Researcher: The target is 5-carboxymethyl-2-hydroxymuconate isomerase from Gammaproteobacteria.

Target sequence: MPHCIIEYAKPLEARLNPTELLNAVYEGASLSGLFEGPDIKIRAIAYEAFLTGAEKSAFIHVTARILNGRSLEQKQRLSSTVVKRLADLGLADISITVEIVEMESDSYAKYLT

Starting minibinder: NHFRSRAYRGAFSEEEDEAILAIFRSMSNRELDRAHPILFRLANETGSKALHRILFLLLDVLEEKQEAGEYHPNEQQQ

Backbone model:
Amino acid sequence: MPHCIIEYAKPLEARLNPTELLNAVYEGASLSGLFEGPDIKIRAIAYEAFLTGAEKSAFIHVTARILNGRSLEQKQRLSSTVVKRLADLGLADISITVEIVEMESDSYAKYLT
Amino acid sequence: NHFRSRAYRGAFSEEEDEAILAIFRSMSNRELDRAHPILFRLANETGSKALHRILFLLLDVLEEKQEAGEYHPNEQQQ
Repeated sequence: MPHCIIEYAKPLEARLNPTELLNAVYEGASLSGLFEGPDIKIRAIAYEAFLTGAEKSAFIHVTARILNGRSLEQKQRLSSTVVKRLADLGLADISITVEIVEMESDSYAKYLT
Repeated sequence: NHFRSRAYRGAFSEEEDEAILAIFRSMSNRELDRAHPILFRLANETGSKALHRILFLLLDVLEEKQEAGEYHPNEQQQ
């Protein structure tokens, strides 16, 4: 159910395998207590052109798209557990941000094989 | 899964980290749930490394309790 989209600075790949970003976001979303593991969907895309505005050499931004109906406190728990796991990667000189975007549950469709 | 956050370790000594963890471990689940949104806002609005460290240590305690079956994210709604 949660769709986590990781956008990151391409030069970051010299400092880590992008799979480490997927794993960190998966762990953070799982530890939020809001989702079952099979429902967590994650993908990443690198950006070659970017500007951080804070003079950092790199960034990671996660958009966690979740079905509506969660409280503000539940969303704060999710964003904080995800940012914590990303911060624990120990990357220097980086901007890490997480945002929560609600999806309309009554129009969401799913098919798995 | 007794992973302890490594982020912002330099904000406090190891002894201070352990004291903060001991305090959080002594608190009720309701007290921890009430503290989280306050720490979340204070840390993110100020950018303080110390407040972020405290927030992450609180999350470590909640995660430990959840793994032990002693905490559920919606417990006060039951």

Modeller: All structures and binding effects here are computed rather than measured.

Researcher: What do the binder mutations R6Y, P73Q and N74R do?

Modeller: The modelled interface improves, making this the working design. The binder shifts, and Q73 in helix 4 lies against target R77, whereas proline met target G33. Neither Y6 nor R74 holds a contact, and loop residues 5 to 7 release target A87 and D88. Meanwhile, binder R4 pairs with target E20 and L59 reaches target T81, which may compensate.

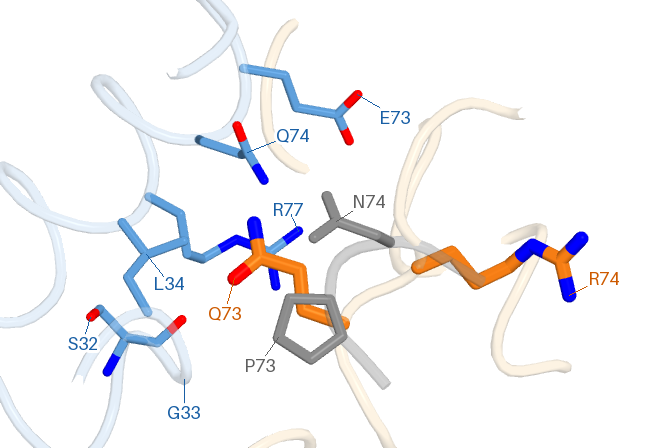
P73Q and N74R near target G33, Q74 and R77, with old side chains gray, new ones orange and target residues blue. Here and below, any dashes link polar atoms that lie close in one sampled model; some don't hold up in repeat predictions, and the text doesn't count them.

Researcher: How about F40E, F56H and L59V?

Modeller: They bring a large predicted loss, with no reliable placement of the binder. The original side chains, on helices 2 and 3, cover the target helix from Q76 to A87. Making them polar or smaller probably removes hydrophobic packing.

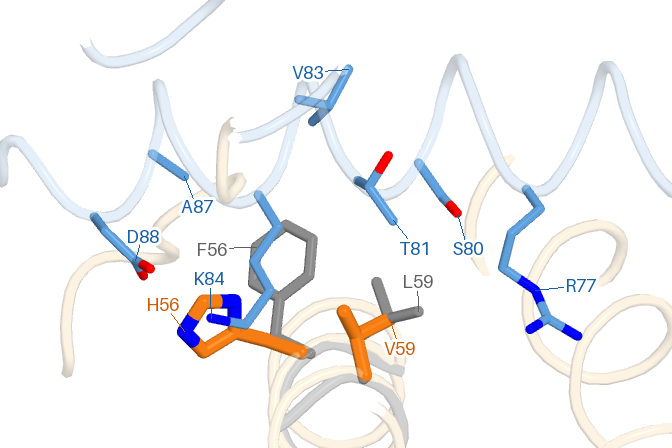
F56H and L59V laid onto the earlier pose, near target S80, V83, K84 and A87.

Researcher: And Y8N, D33W and Q76L?

Modeller: The calculation strongly disfavors them. Binder position 8 leaves target G90, and W33 rests on target R77 where aspartate formed a salt bridge. In the shifted pose, binder H36 and Y71 also lose their hydrogen bonds to that arginine. New packing of L76 against target F35 and E36 apparently cannot compensate.

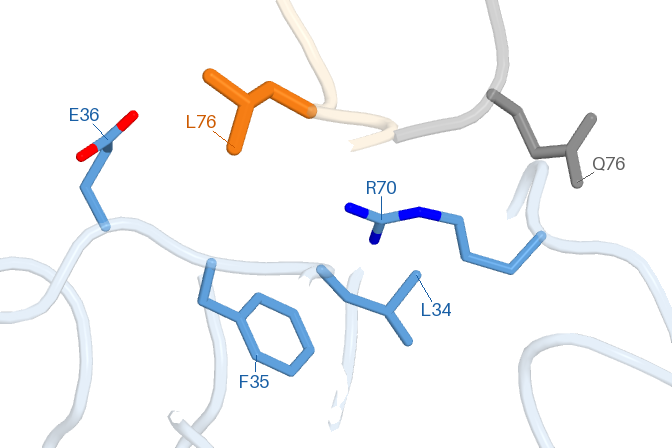
Q76L near target F35 and E36, with the old binder laid onto the new pose.

Researcher: What happens with F56W, L59Q and Q76H?

Modeller: This variant is predicted to bind much worse. W56 keeps target K84 and A87 but loses V83. Q59 gives up target T81 and K84 and hydrogen-bonds to target S80, which loses its bond to binder H36. H76 stays unengaged. I infer that the original nonpolar side chains fit this helix better.

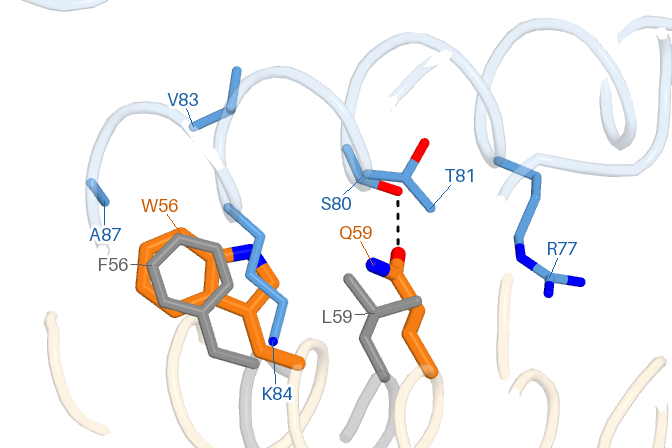
L59Q and F56W beside target S80, V83, K84 and A87.

Researcher: What about R4F, A7S and D33A?

Modeller: The modelled interface deteriorates sharply. None of the new residues holds the target, and the salt bridges from R4 to target E20 and from D33 to target R77 disappear. As the binder moves, its H36 and Y71 again release that arginine, suggesting that D33 helps organize a polar cluster.

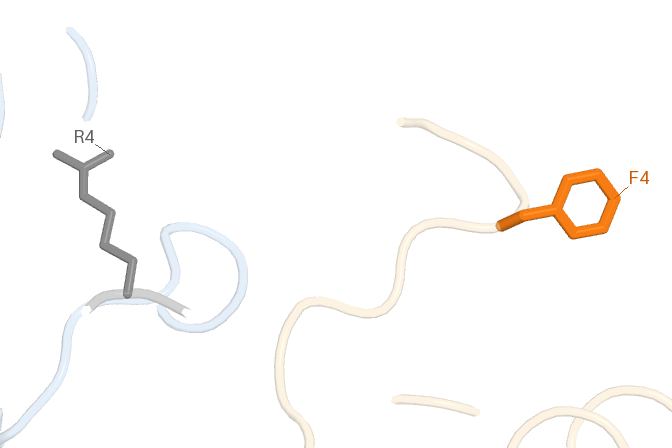
R4F, with the old binder laid onto the new pose and no target residue close enough to draw.

Researcher: How do N1Y, F56E and Y71L fare?

Modeller: They are predicted to be very harmful, and no dependable pose emerges. N1 had bonded to the backbone of target R15. Glutamate puts charge where F56 covered target V83, K84 and A87, while leucine lacks the hydroxyl Y71 offered target R77. Any of these could matter.

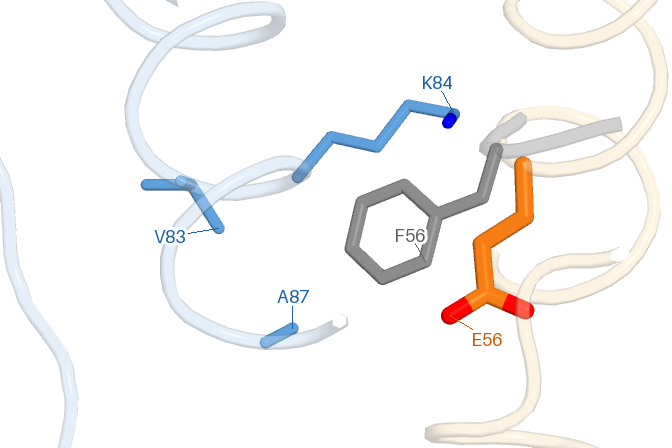
F56E near target V83, K84 and A87.

Researcher: And F3R, F40I and L55F?

Modeller: Predicted binding is far worse, with the binder's position uncertain. F3 and L55 only grazed the target, whereas F40 lay against target Q76 and S80. Isoleucine may replace that ring poorly, or F55 may crowd its neighbors.

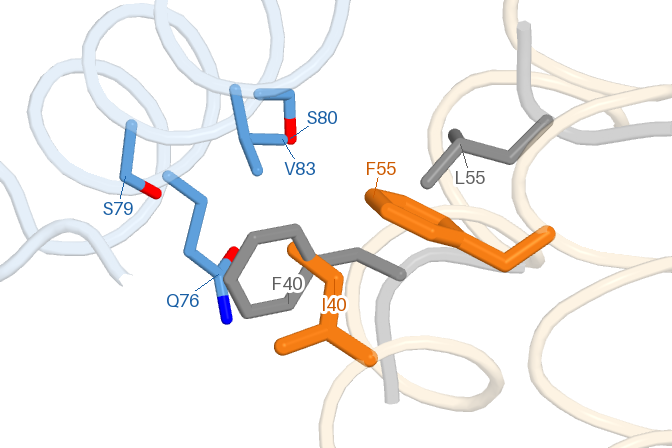
F40I and L55F near target Q76, S79, S80 and V83.

Researcher: What comes of D33V, Q66V and Q73P?

Modeller: A large predicted loss, without a trustworthy pose. D33 and Q73 both engaged target R77, while Q66 only skimmed target S30 and L31. Removing the negative charge is a plausible cause, though it is not isolated.

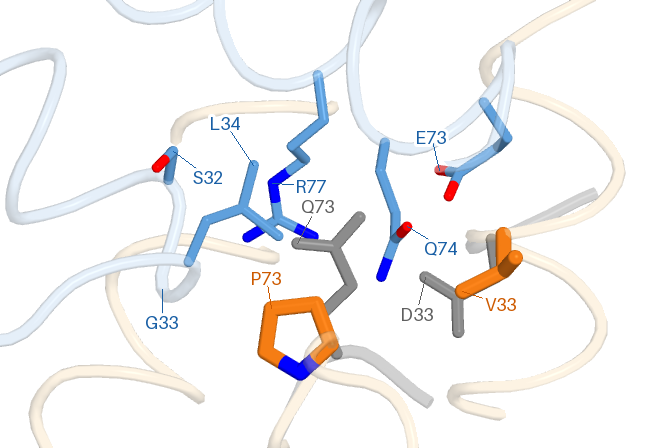
Q73P and D33V near target G33, E73 and R77.

Researcher: What about F3P, I23R and Q66V?

Modeller: This variant is predicted to bind better and becomes the working design. V66 in helix 3 settles against target L31 and G33, a patch that should suit a compact nonpolar side chain. P3 and R23 make no lasting contact. The pose shifts, returning binder residues 5 to 7 to target A87 and D88, while salt bridges to target E20 and R85 and L59's contact with target T81 are lost. Valine may contribute, but cannot take sole credit.

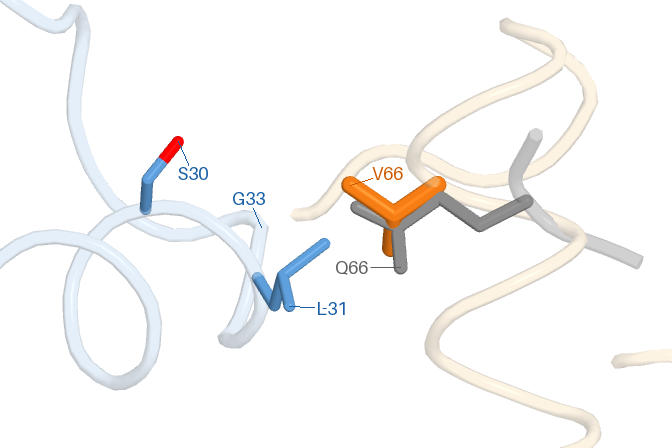
Q66V beside target S30, L31 and G33.

Researcher: How about R74D, E75Y and Q78S?

Modeller: They are predicted to be harmless but offer no gain, so the working design stays. D74 makes a backbone hydrogen bond to target Q74. Position 75 moves from target F35 and R70 to L34, shedding a negative charge near target D39, and S78 remains free. Binder Q73 loses its backbone bond to target G33, so these exchanges may cancel.

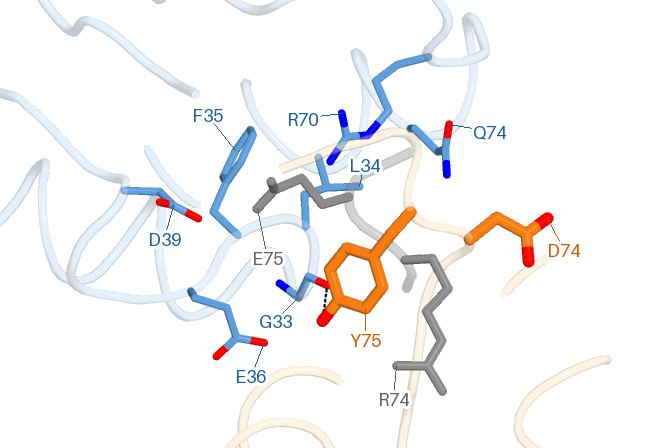
E75Y and R74D near target L34, F35, D39, R70 and Q74.

Researcher: And H36D, Q73S and R74Y?

Modeller: The modelled interface deteriorates greatly. H36 packed against target Q76 and R77 and hydrogen-bonded to R77 and S80. D36 offers only a salt bridge to that arginine, while binder D33 loses its own. The binder shifts, with S73 reaching target S30 and L31 and Y74 covering target L34 to E36, but A7 detaches and D60 approaches the like-charged target D88.

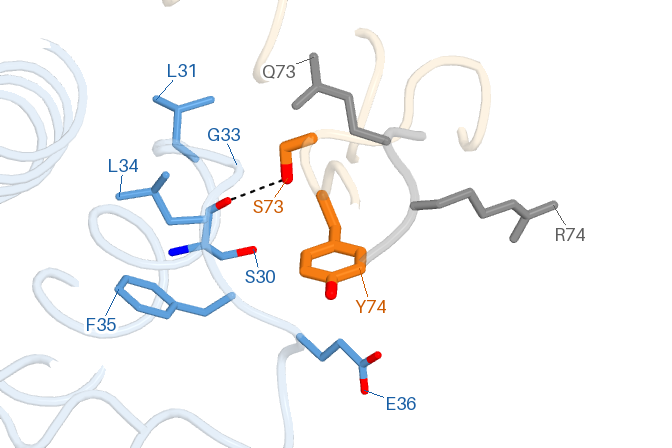
R74Y and Q73S near target S30, L31, L34 and F35, with the old binder laid onto the new pose.

Researcher: What do F40N, D60Q and E63W do?

Modeller: They are heavily disfavored by the calculation, which finds no convincing pose. Both acids in helix 3 formed salt bridges with target K84, and neither replacement is charged. Losing the F40 ring beside target Q76 and S80 probably adds to the cost.

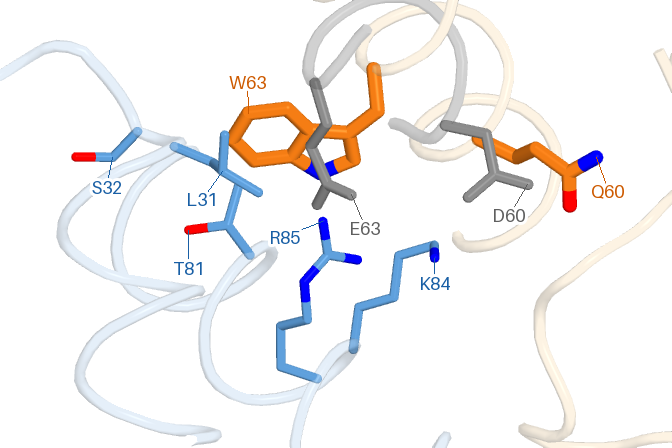
E63W and D60Q near target L31, T81, K84 and R85.

Researcher: What about Y6K, D33E and F40S?

Modeller: Together they are predicted to bind much worse. K6 keeps the backbone bond to target D88, but little S40 hardly reaches target S80. E33 loses the bridge to target R77 and sits near the negative target E73, so length may matter there as well as charge.

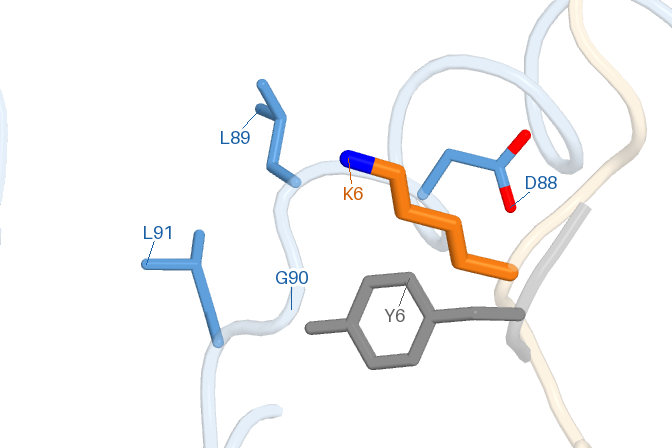
Y6K near target D88 and G90.

Researcher: How do D60E, H72S and Q73H compare?

Modeller: Predicted binding is about the same, and they are not kept. E60 loses the salt bridge to target K84, and position 72 still only brushes target G33. H73 retains the backbone bond to that glycine and spreads over target L34, Q74 and R77. Either the D60 bridge is dispensable or the added packing offsets its loss.

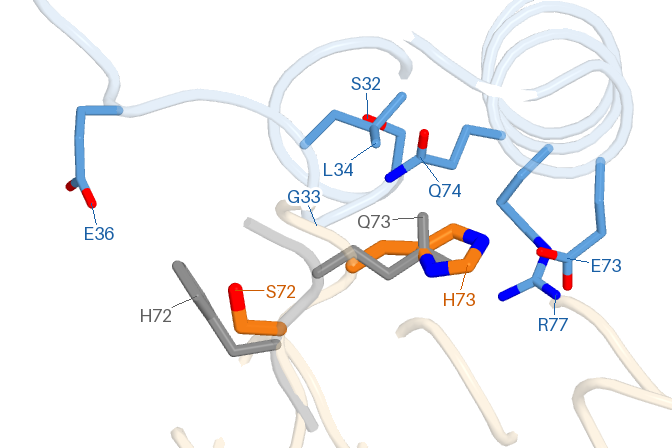
Q73H and H72S near target G33, L34, Q74 and R77.

Researcher: And D33A, D60W and Q76Y?

Modeller: The predicted loss is large. The binder adopts a different pose, lacking the bridges from D33 to target R77 and from D60 to target K84. Little replaces them, since W60 merely grazes target L31 and neither A33 nor Y76 holds a contact.

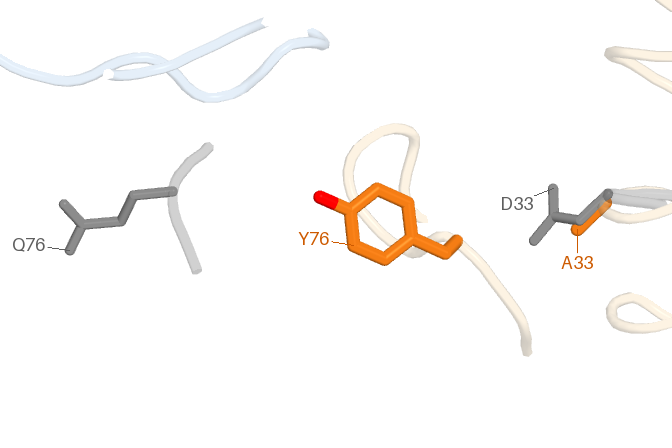
Q76Y and D33A, with the old binder laid onto the new pose and no target residue close enough to draw.

Researcher: What happens with L59Y, E63K and Y71L?

Modeller: The calculation strongly disfavors them and cannot place the binder reliably. Tyrosine may be too bulky where L59 met target S80 and K84. K63 would bring a positive charge toward that lysine, and L71 cannot reproduce the hydrogen bond to target R77.

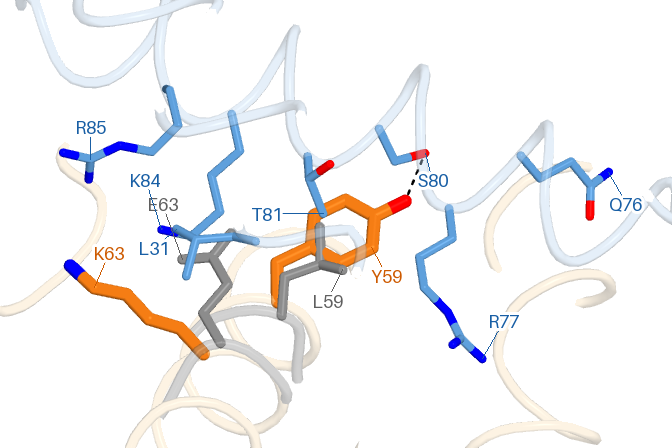
L59Y and E63K near target L31, S80, K84 and R85.

Researcher: How about H36Q, D60E and V66A?

Modeller: They are predicted to be very harmful. Q36 keeps target R77 and bonds to the backbone of target E73, but loses target Q76 and S80. A66 scarcely reaches target L31, and E60 again loses its bridge. Since D60E is tolerated in another combination, I suspect the other two mutations more.

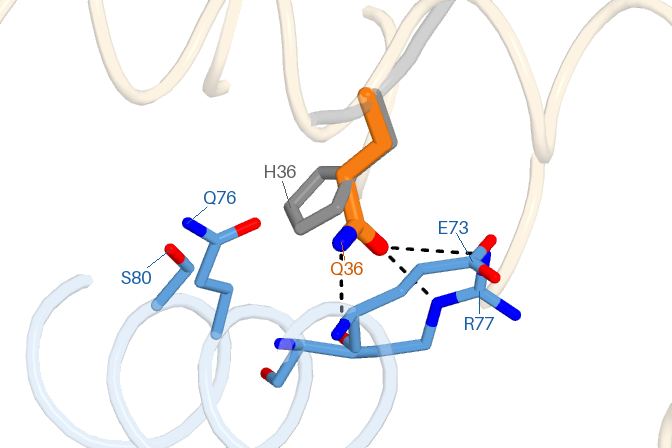
H36Q among target E73, Q76, R77 and S80.

Researcher: What do H2L, Y6K and Q73P do?

Modeller: They give a predicted gain and are carried forward. P73 trades a backbone hydrogen bond, which proline cannot donate, for packing on target G33, and keeps target L34. K6 preserves the backbone bond to target D88, L2 makes no stable contact, and E63 regains its bridge to target R85. Y6K and Q73P both appear in disfavored variants too, suggesting that their companion mutations drive those losses.

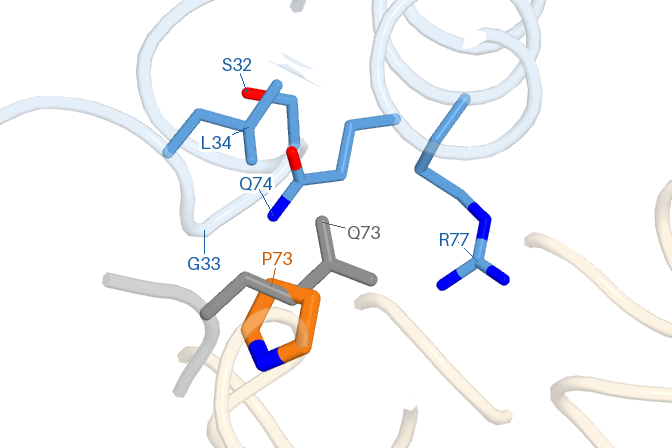
Q73P beside target G33, L34 and R77.

Researcher: Which design comes out best overall?

Modeller: That working design, which is predicted to bind far better than the start. It carries H2L, F3P, R6K, I23R, Q66V and N74R, with proline restored at 73.

Final sequence: NLPRSKAYRGAFSEEEDEAILARFRSMSNRELDRAHPILFRLANETGSKALHRILFLLLDVLEEKVEAGEYHPREQQQ

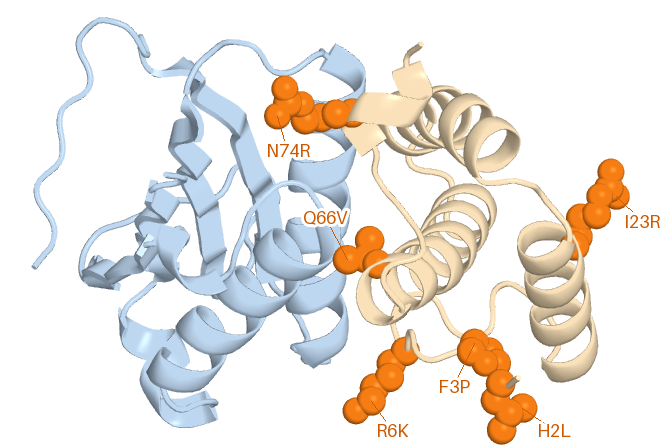
The final complex, with the target pale blue, the binder pale orange and side chains that differ from the start as orange spheres.

Researcher: What does this target want from a binder?

Modeller: The predictions favor hydrophobic cover along the target helix from Q76 to A87, supplied by binder F40, F56 and L59, with polar partners around it. Target R77 takes a short acid at binder 33 and hydrogen bonds from H36 and Y71, with H36 also reaching target S80. Target K84 and R85 favor an acid at binder 63, supported by the apparently less critical D60. At the edges, compact nonpolar V66 and P73 suit target L31, G33 and L34, while binder residues 5 to 7 hold target D88, largely through their backbone.

Because the mutations come in groups, these individual preferences are inferences. The calculation tolerates several changes near the binder's ends, but disfavors variants that replace D33 or H36, remove the charge at 63, or make the central hydrophobic residues polar, smaller or bulkier.